A phenylalanine, flanked by glutamates along a helical stretch, marks the site on the target, a DUF488 domain-containing protein from Magnetospirillum sp. ME-1. The binder is a nanobody, numbered sequentially along its chain rather than by an antibody scheme. Every structure here is computed, not measured, as is every verdict on whether a change helps binding, hurts it or makes no difference.

Target sequence: MLTASWYTKLPDTCQVIGISRGTPRGMAKGYRQYKALAPGPWFRTANEEEYIERYFGEILGRLDPVQVVADLMSMAGGKTPTLVCYERPGGADWCHRAMVSLWLQQHLGIEVPEYGHDGFGLGHVMLPPLLRG

Starting nanobody: QVQLVESGGGLVQAEGSLRLSCLVSGDVPSMYFMGWYRQAPGKQREFVARIMVVDKIKYADSVRGRFTISKDNSKKTLYLQMGSLQPEDTAVYYCRLYDGRDYWGQGTQVTVSS

Folding the sequences together gives this model.
């Protein structure tokens, strides 16, 4: 299982699964959506600390991580589930996809790195600065 | 039914110490977000300290270096060790838990005499 941006060029071995509230206009078909992992309506107005609190409490706190993994694997159809949202790696941005990586590390010990990067969970390249070591 | 019960408040002299406890009872999905708030007479409730996911701790500037927040998940208890207490620390202290819903305790009175 991996994370990436919607704009990352991924190999055919990856199944793109959107976890943002929307999708890019004109995006080629073949992607799936898992909206249970999308942030709530607060995503545009929440500061970093509020976003972390609400995402873990309201979104992740109401999900079964075993069931989420099962759903994502089923959607991937034998490919690698690749969770995507808009933020690109290598800038100052952070993304909730890194919080999914942390959550799966904490509950299941699963490694979910960003495509083309090392680190997962607490070491994920897109992790909010407030959560970094 | 989730309930938070604070204890450990009381009257203490300036420069004294107190340890507050908050026992969490009932079915709570997680204890990722817990904290302490306080309200002095005639003032708004203010932030004191919190623990969030991966045990990231934040303190209000007024208490940094004097207070220590901690959590024991096995005992379902949040703590606040308060040292070097001053009269300005006099307030009702409230425990908060957030798990997608806010839970508040009843509060425990802390009174610091000069």
């Amino acid at each position: 299982m991996l994370t990436a941006s919607w704009y990352t060029k991924l190999p055919d071995t990856c199944q793109v699964i959107g976890i943002s509230r929307g999708t890019p206009r004109g995006m080629a078909k073949g992607y799936r959506q898992y909206k249970a992992l999308a942030p709530g309506p607060w995503f545009r107005t929440a500061n970093e600390e509020e976003y972390i609190e609400r995402y873990f409490g309201e979104i992740l706190g109401r999900l079964d991580p075993v069931q989420v993994v099962a759903d994502l694997m089923s959607m991937a159809g034998g490919k690698t589930p690749t969770l995507v949202c808009y933020e690109r790696p290598g800038g100052a941005d952070w993304c909730h996809r890194a919080m999914v990586s942390l959550w799966l590390q904490q509950h299941l010990g699963i490694e979910v790195p960003e495509y083309g990067h090392d680190g997962f969970g607490l070491g994920h390249v897109m992790l909010p600065p407030l959560l970094r070591g | 039914q989730v309930q938070l019960v604070e204890s450990g408040g009381g009257l203490v002299q300036a420069e004294g110490s107190l340890r507050l406890s908050c026992l969490v009872s009932g079915d709570v999905p997680s204890m990722y977000f817990m904290g302490w708030y306080r309200q002095a007479p005639g003032k708004q409730r203010e932030f004191v300290a919190r623990i969030m996911v991966v045990d990231k701790i934040k303190y209000a500037d007024s208490v940094r270096g004097r207070f220590t927040i901690s959590k024991d998940n096995s005992k379902k208890t949040l703590y606040l060790q308060m040292g070097s207490l001053q009269p300005e620390d006099t307030a009702v202290y409230y425990c908060r838990l957030y798990d997608g819903r806010d839970y508040w305790g009843q509060g425990t009175q802390v009174t610091v005499s000069s």

All three binding loops reach the target. The nanobody's CDR1 and CDR2 meet around that phenylalanine, Phe56, and CDR2 extends to the target's Leu102, Leu122 and Leu131. CDR3 lies along the target's helix from Glu53 to Arg62.

The first round changes the nanobody's Tyr98 to Ala and Gly100 to Val, both in CDR3. The tyrosine rests on the target's Glu53 and hydrogen-bonds to Glu58, while the glycine grazes Gly57, Glu58 and Arg62. The modelled interaction gets much weaker, and no reliable pose emerges. Losing the ring, crowding the helix with a branched side chain, or both could be responsible.

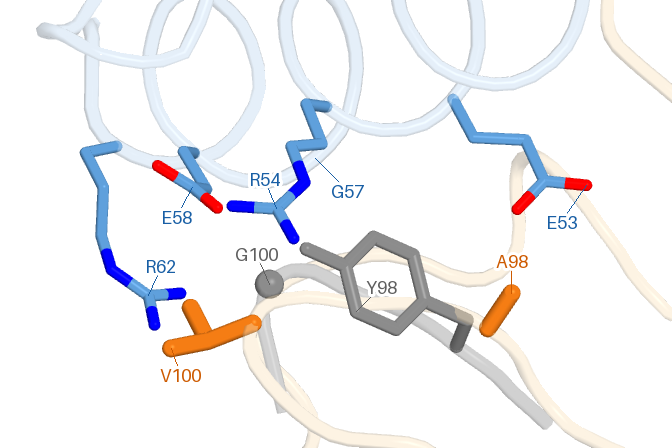
Tyr98 to Ala and Gly100 to Val near the target's Glu53, Glu58 and Arg62, with old side chains gray, new ones orange and target residues blue. Each close-up shows one of several predicted models, with close polar atoms joined by dashes; the text counts only contacts that most of the models share.

Next, the same lightly touching glycine is changed alone, Gly100 to Gln. This weakens the modelled interaction. The glutamine lies against the target's Arg62 but finds no hydrogen bond, so in this setting its polar end may be poorly repaid for leaving water.

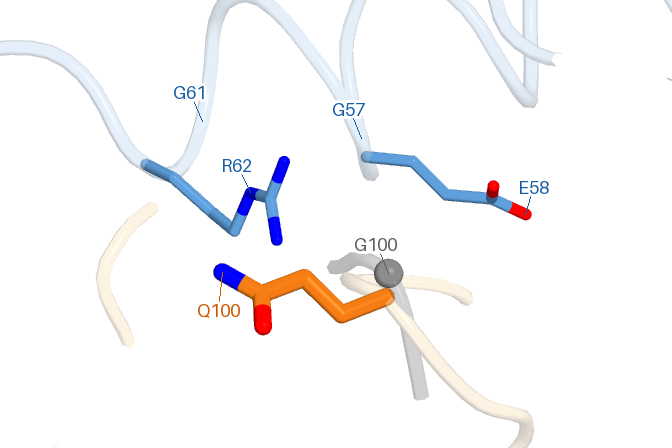
Gly100 to Gln beside the target's Gly57, Glu58, Gly61 and Arg62.

In CDR2, the nanobody's Val53 nestles against the target's Phe56 and Leu131, and the third round changes Val53 to Glu. The modelled interaction is far weaker, with no dependable placement of the nanobody. A carboxylate is costly to bury between an aromatic ring and a leucine, which is the likely trouble.

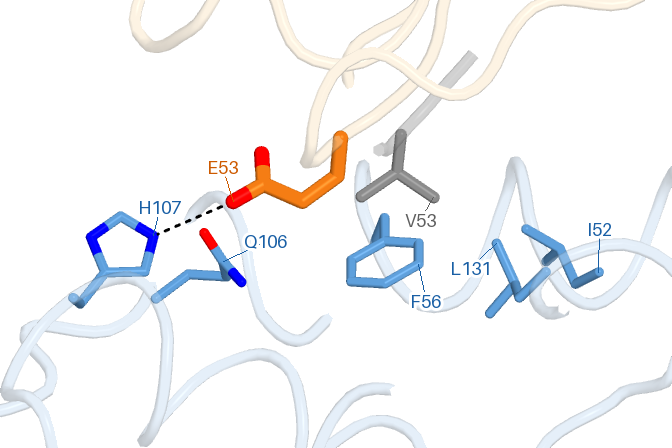
Val53 to Glu among the target's Ile52, Phe56 and Leu131.

The fourth round takes the nanobody's Pro29 to Arg in CDR1, where the proline only brushes the target's Gly61. The modelled interaction gets stronger, and this design becomes the running best. The arginine reaches across to lie on the target's Gly61 and Arg62. It brings like charges together, but arginines can stack, and the added contact seems to outweigh the repulsion.

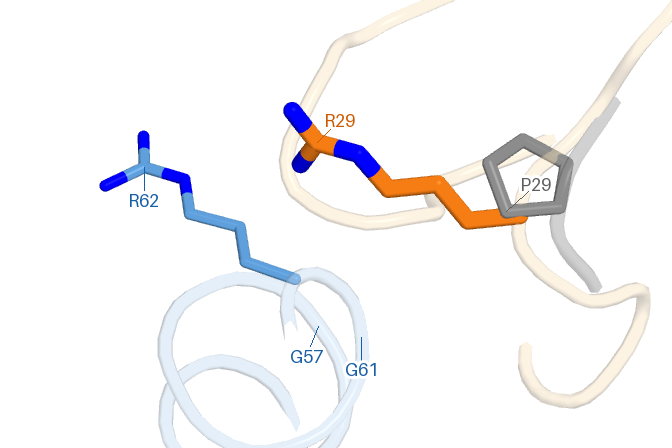
Pro29 to Arg near the target's Gly57, Gly61 and Arg62.

With Arg29 in place, the nanobody's Phe33 changes to Thr. This CDR1 ring leans on the target's Ile52, Glu53 and Phe56. A stronger modelled interaction results, and Thr33 is carried forward. Of those neighbours the threonine keeps only Glu53, while the nanobody's Tyr98 gains contact with the target's Arg54. Perhaps the smaller residue lets the loops settle closer to the helix, although the contacts alone do not explain the gain.

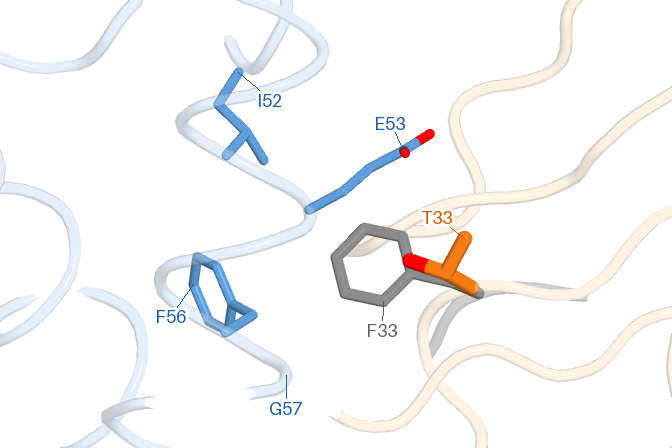
Phe33 to Thr facing the target's Ile52, Glu53 and Phe56.

The sixth round pairs Tyr98 to Phe with Gly100 to Gln in the nanobody's CDR3. The tyrosine now lies on the target's Glu53 and Arg54 and hydrogen-bonds to Glu58, and the glycine skims Gly57 and Glu58. Together the changes strengthen the modelled interaction, and both join the running best.

Phe98 gives up the hydrogen bond but extends its packing to the target's Gly57. Gln100 rests on the target's Glu58 and hydrogen-bonds to the backbone of Gly57 and Glu58, and its own backbone also bonds with that of Gly57. The same glutamine was unhelpful earlier, so its value appears to depend on its surroundings. Removing the tyrosine hydroxyl may make room for it, but positions 29 and 33 have also changed since then, and neither change in this round can take the credit alone.

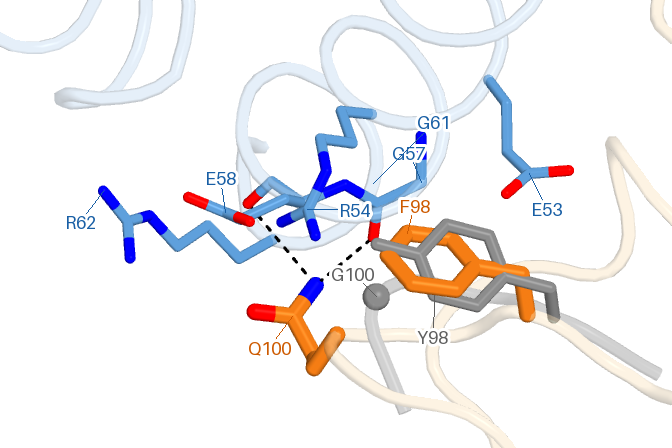
Tyr98 to Phe and Gly100 to Gln along the target's Glu53, Arg54, Gly57 and Glu58.

The nanobody's Arg50, in CDR2, forms a salt bridge with the target's Glu49. The seventh round changes Arg50 to Leu. The modelled interaction weakens sharply, and the pose becomes uncertain. Leucine has neither the charge nor the reach to partner the glutamate, which suggests that this bridge helps hold the nanobody in position.

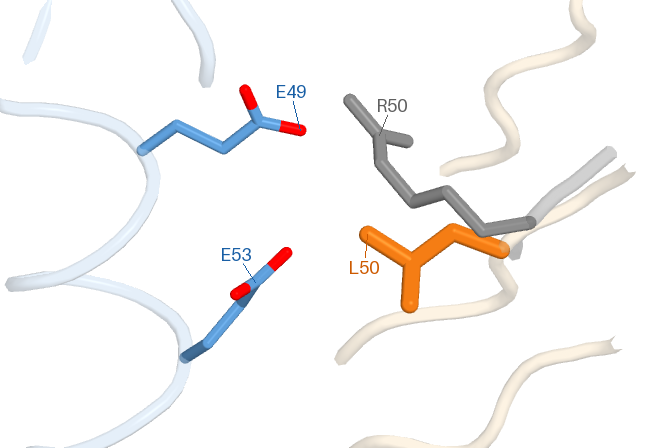
Arg50 to Leu opposite the target's Glu49 and Glu53.

The eighth round changes Arg29 to Lys and Tyr32 to Ser in the nanobody's CDR1. In the running best, the arginine lies against the target's Arg62, and the tyrosine presses on Phe56 while hydrogen-bonding to Trp103 and His107. The pair makes the modelled interaction much weaker and leaves no trustworthy pose. Lysine keeps the charge, whereas serine loses the ring and holds its hydroxyl much nearer the backbone. That makes position 32 the likelier cause, though this round cannot separate them.

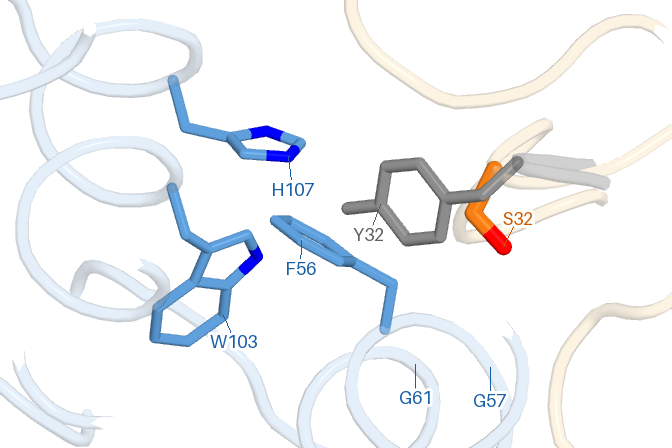
Tyr32 to Ser near the target's Phe56, Trp103 and His107.

The ninth round changes the nanobody's Thr33 to Ile and Val53 to Ile. The threonine touches the target's Glu53, and the valine touches Phe56 and Leu131. Here the modelled interaction comes out weaker. Ile33 still meets Glu53, but Ile53 keeps only Phe56, and the nanobody's Tyr32 picks up the target's Leu60, Gly61 and Trp103 as packing partners. Extra bulk at either position may shift the fit, and the new contacts evidently do not compensate.

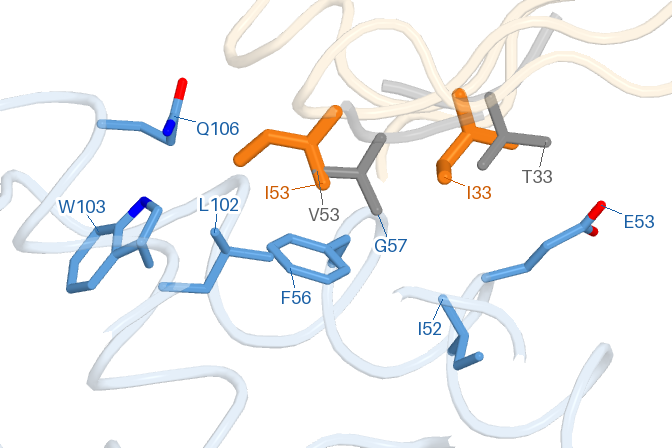
Thr33 to Ile and Val53 to Ile near the target's Ile52, Glu53 and Phe56.

The tenth round combines the nanobody's Tyr32 to Glu with Gln100 to Gly. The tyrosine engages the target's Phe56, Trp103 and His107, and the glutamine binds along Gly57 and Glu58. A large weakening of the modelled interaction follows. Glu32 merely grazes the target's Phe56 and Gln106, and Gly100 hardly reaches Gly57 and Glu58. The nanobody's Phe98 also slips off the target's Arg54 and Gly57, though Arg29 regains Gly61. Both changed positions lose their hydrogen bonds, so both probably contribute.

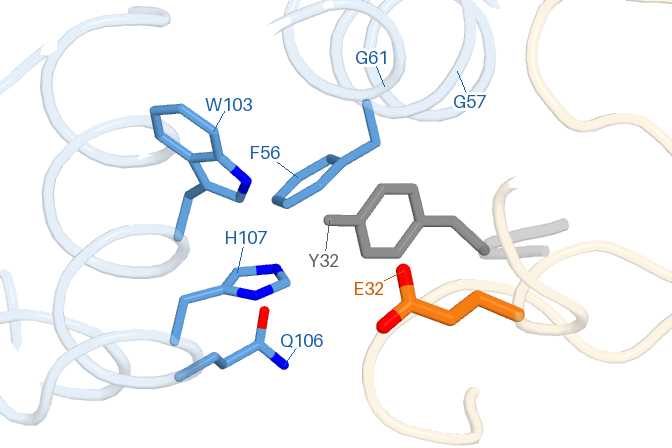
Tyr32 to Glu near the target's Phe56, Trp103, Gln106 and His107.

In CDR3, the nanobody's Arg96 makes a salt bridge with the target's Glu53, and the eleventh round changes Arg96 to Thr. The modelled interaction gets far weaker, with no well-defined pose. The target's glutamate is also covered by the nanobody's Thr33 and Phe98, so a short, neutral threonine probably leaves it partly shielded from water without a countercharge.

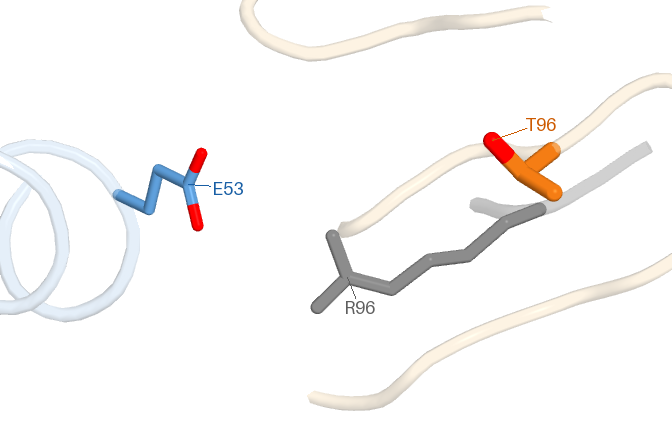
Arg96 to Thr opposite the target's Glu53.

The twelfth round changes only the nanobody's Tyr32, to Asn, again where the ring meets the target's Phe56 and the hydroxyl reaches Trp103 and His107. The modelled interaction is greatly weakened, and the nanobody cannot be placed with confidence. This isolates the position and shows that the ability to hydrogen-bond is not enough. Like serine and glutamate, asparagine lacks the ring that seems to supply both packing and reach.

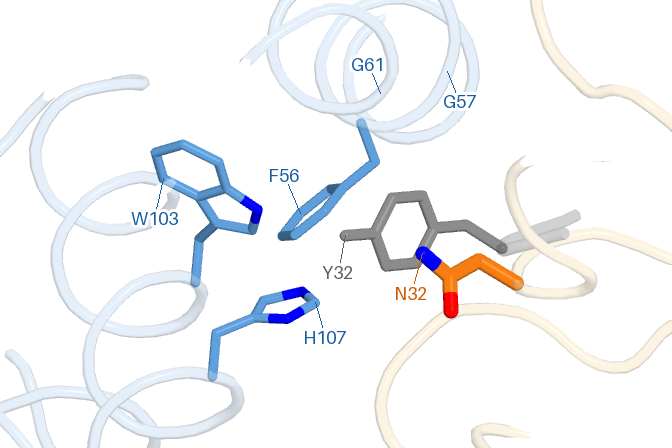
Tyr32 to Asn near the target's Phe56, Trp103 and His107.

The thirteenth round changes the nanobody's Val53 to Arg, at its contact with the target's Phe56 and Leu131. This yields a much weaker modelled interaction and no credible pose. Both signs of charge have now fared badly here, and isoleucine was part of a weaker pair, so the spot appears to suit a small nonpolar side chain.

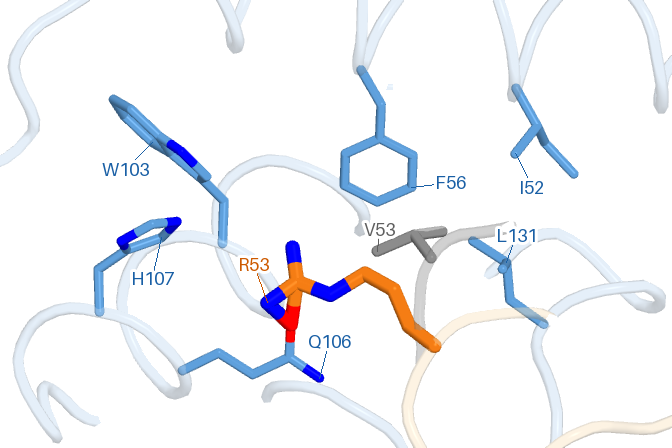
Val53 to Arg among the target's Phe56, Trp103 and Leu131.

Next door in CDR2, the nanobody's Met52 rests on the target's Ile52, and the fourteenth round changes Met52 to Ile. The modelled interaction weakens greatly. The new side chain keeps that contact and adds the target's Leu131, but its neighbours rearrange. The nanobody's Val53 trades Leu131 for the target's Gln106, its Val54 leaves the target's Leu102, and its Gln100 stops packing on the target's Glu58. Its Tyr32 gains packing on the target's Gly61 and His107. Branching close to the backbone may displace a loop that flexible methionine lets sit comfortably.

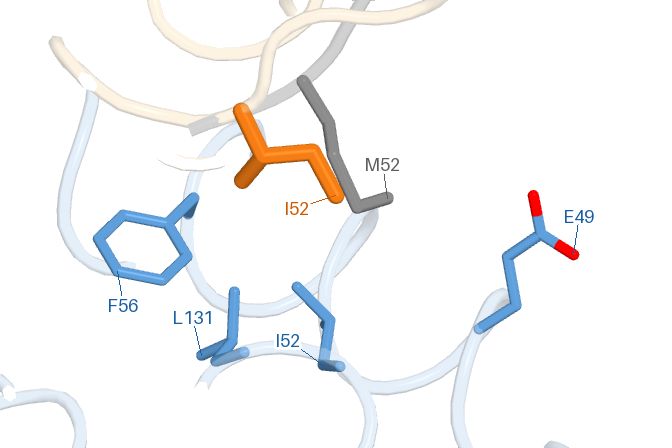
Met52 to Ile near the target's Ile52, Phe56 and Leu131.

The fifteenth round changes Val54 to Tyr and Lys56 to Met in the nanobody's CDR2. The valine fits against the target's Leu102, Gln106 and Leu122, while the lysine lies along Leu131 and hydrogen-bonds to the backbone of Arg132. The modelled interaction turns far weaker, and no convincing pose is found. Tyrosine may be too large for the valine's space, and methionine cannot donate the lysine's hydrogen bond, but their shares of the loss are unknown.

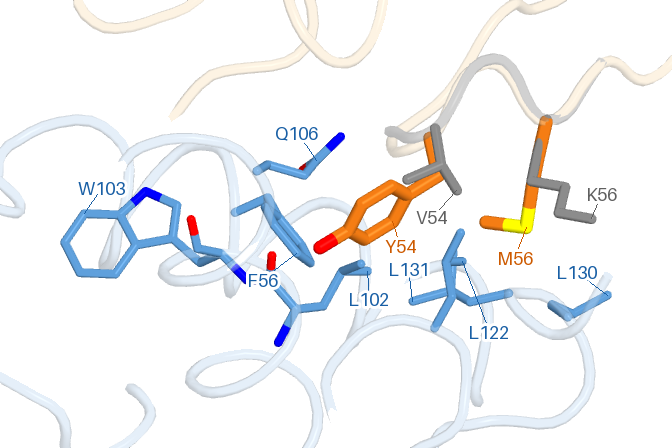
Val54 to Tyr and Lys56 to Met, laid onto the earlier design's pose, near the target's Leu102, Gln106, Leu122 and Leu131.

The best design overall is the one from the sixth round, carrying Pro29 to Arg, Phe33 to Thr, Tyr98 to Phe and Gly100 to Gln. Its modelled interaction is much stronger than that of the start, and its interface is predicted with confidence.

Final nanobody: QVQLVESGGGLVQAEGSLRLSCLVSGDVRSMYTMGWYRQAPGKQREFVARIMVVDKIKYADSVRGRFTISKDNSKKTLYLQMGSLQPEDTAVYYCRLFDQRDYWGQGTQVTVSS

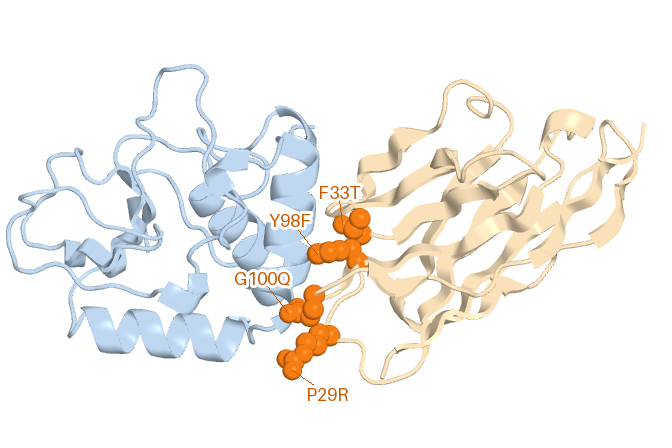
The whole final complex, with the target pale blue, the nanobody pale orange and the side chains that differ from the start as orange spheres.

For this target, the predictions favor long, positive side chains opposite its glutamates, with the nanobody's Arg50 on Glu49 and its Arg96 on Glu53. The nanobody's Lys58 also pairs with Glu49 in the final model, though it was never varied. Around the target's Phe56, they favor tyrosine at nanobody position 32, reaching the target's Trp103 and His107, with compact valine at 53 and flexible methionine at 52. The nanobody's Val54 and Lys56, tested only together, cover the target's leucines. Along the helix, they favor the nanobody's small Thr33, its Arg29 against the target's Arg62, and its Phe98 and Gln100 as a pair around the target's Gly57. They disfavor neutralizing the salt bridges, replacing the ring at 32, putting a charge at 53, and adding bulk or branching to the closely fitted CDR2.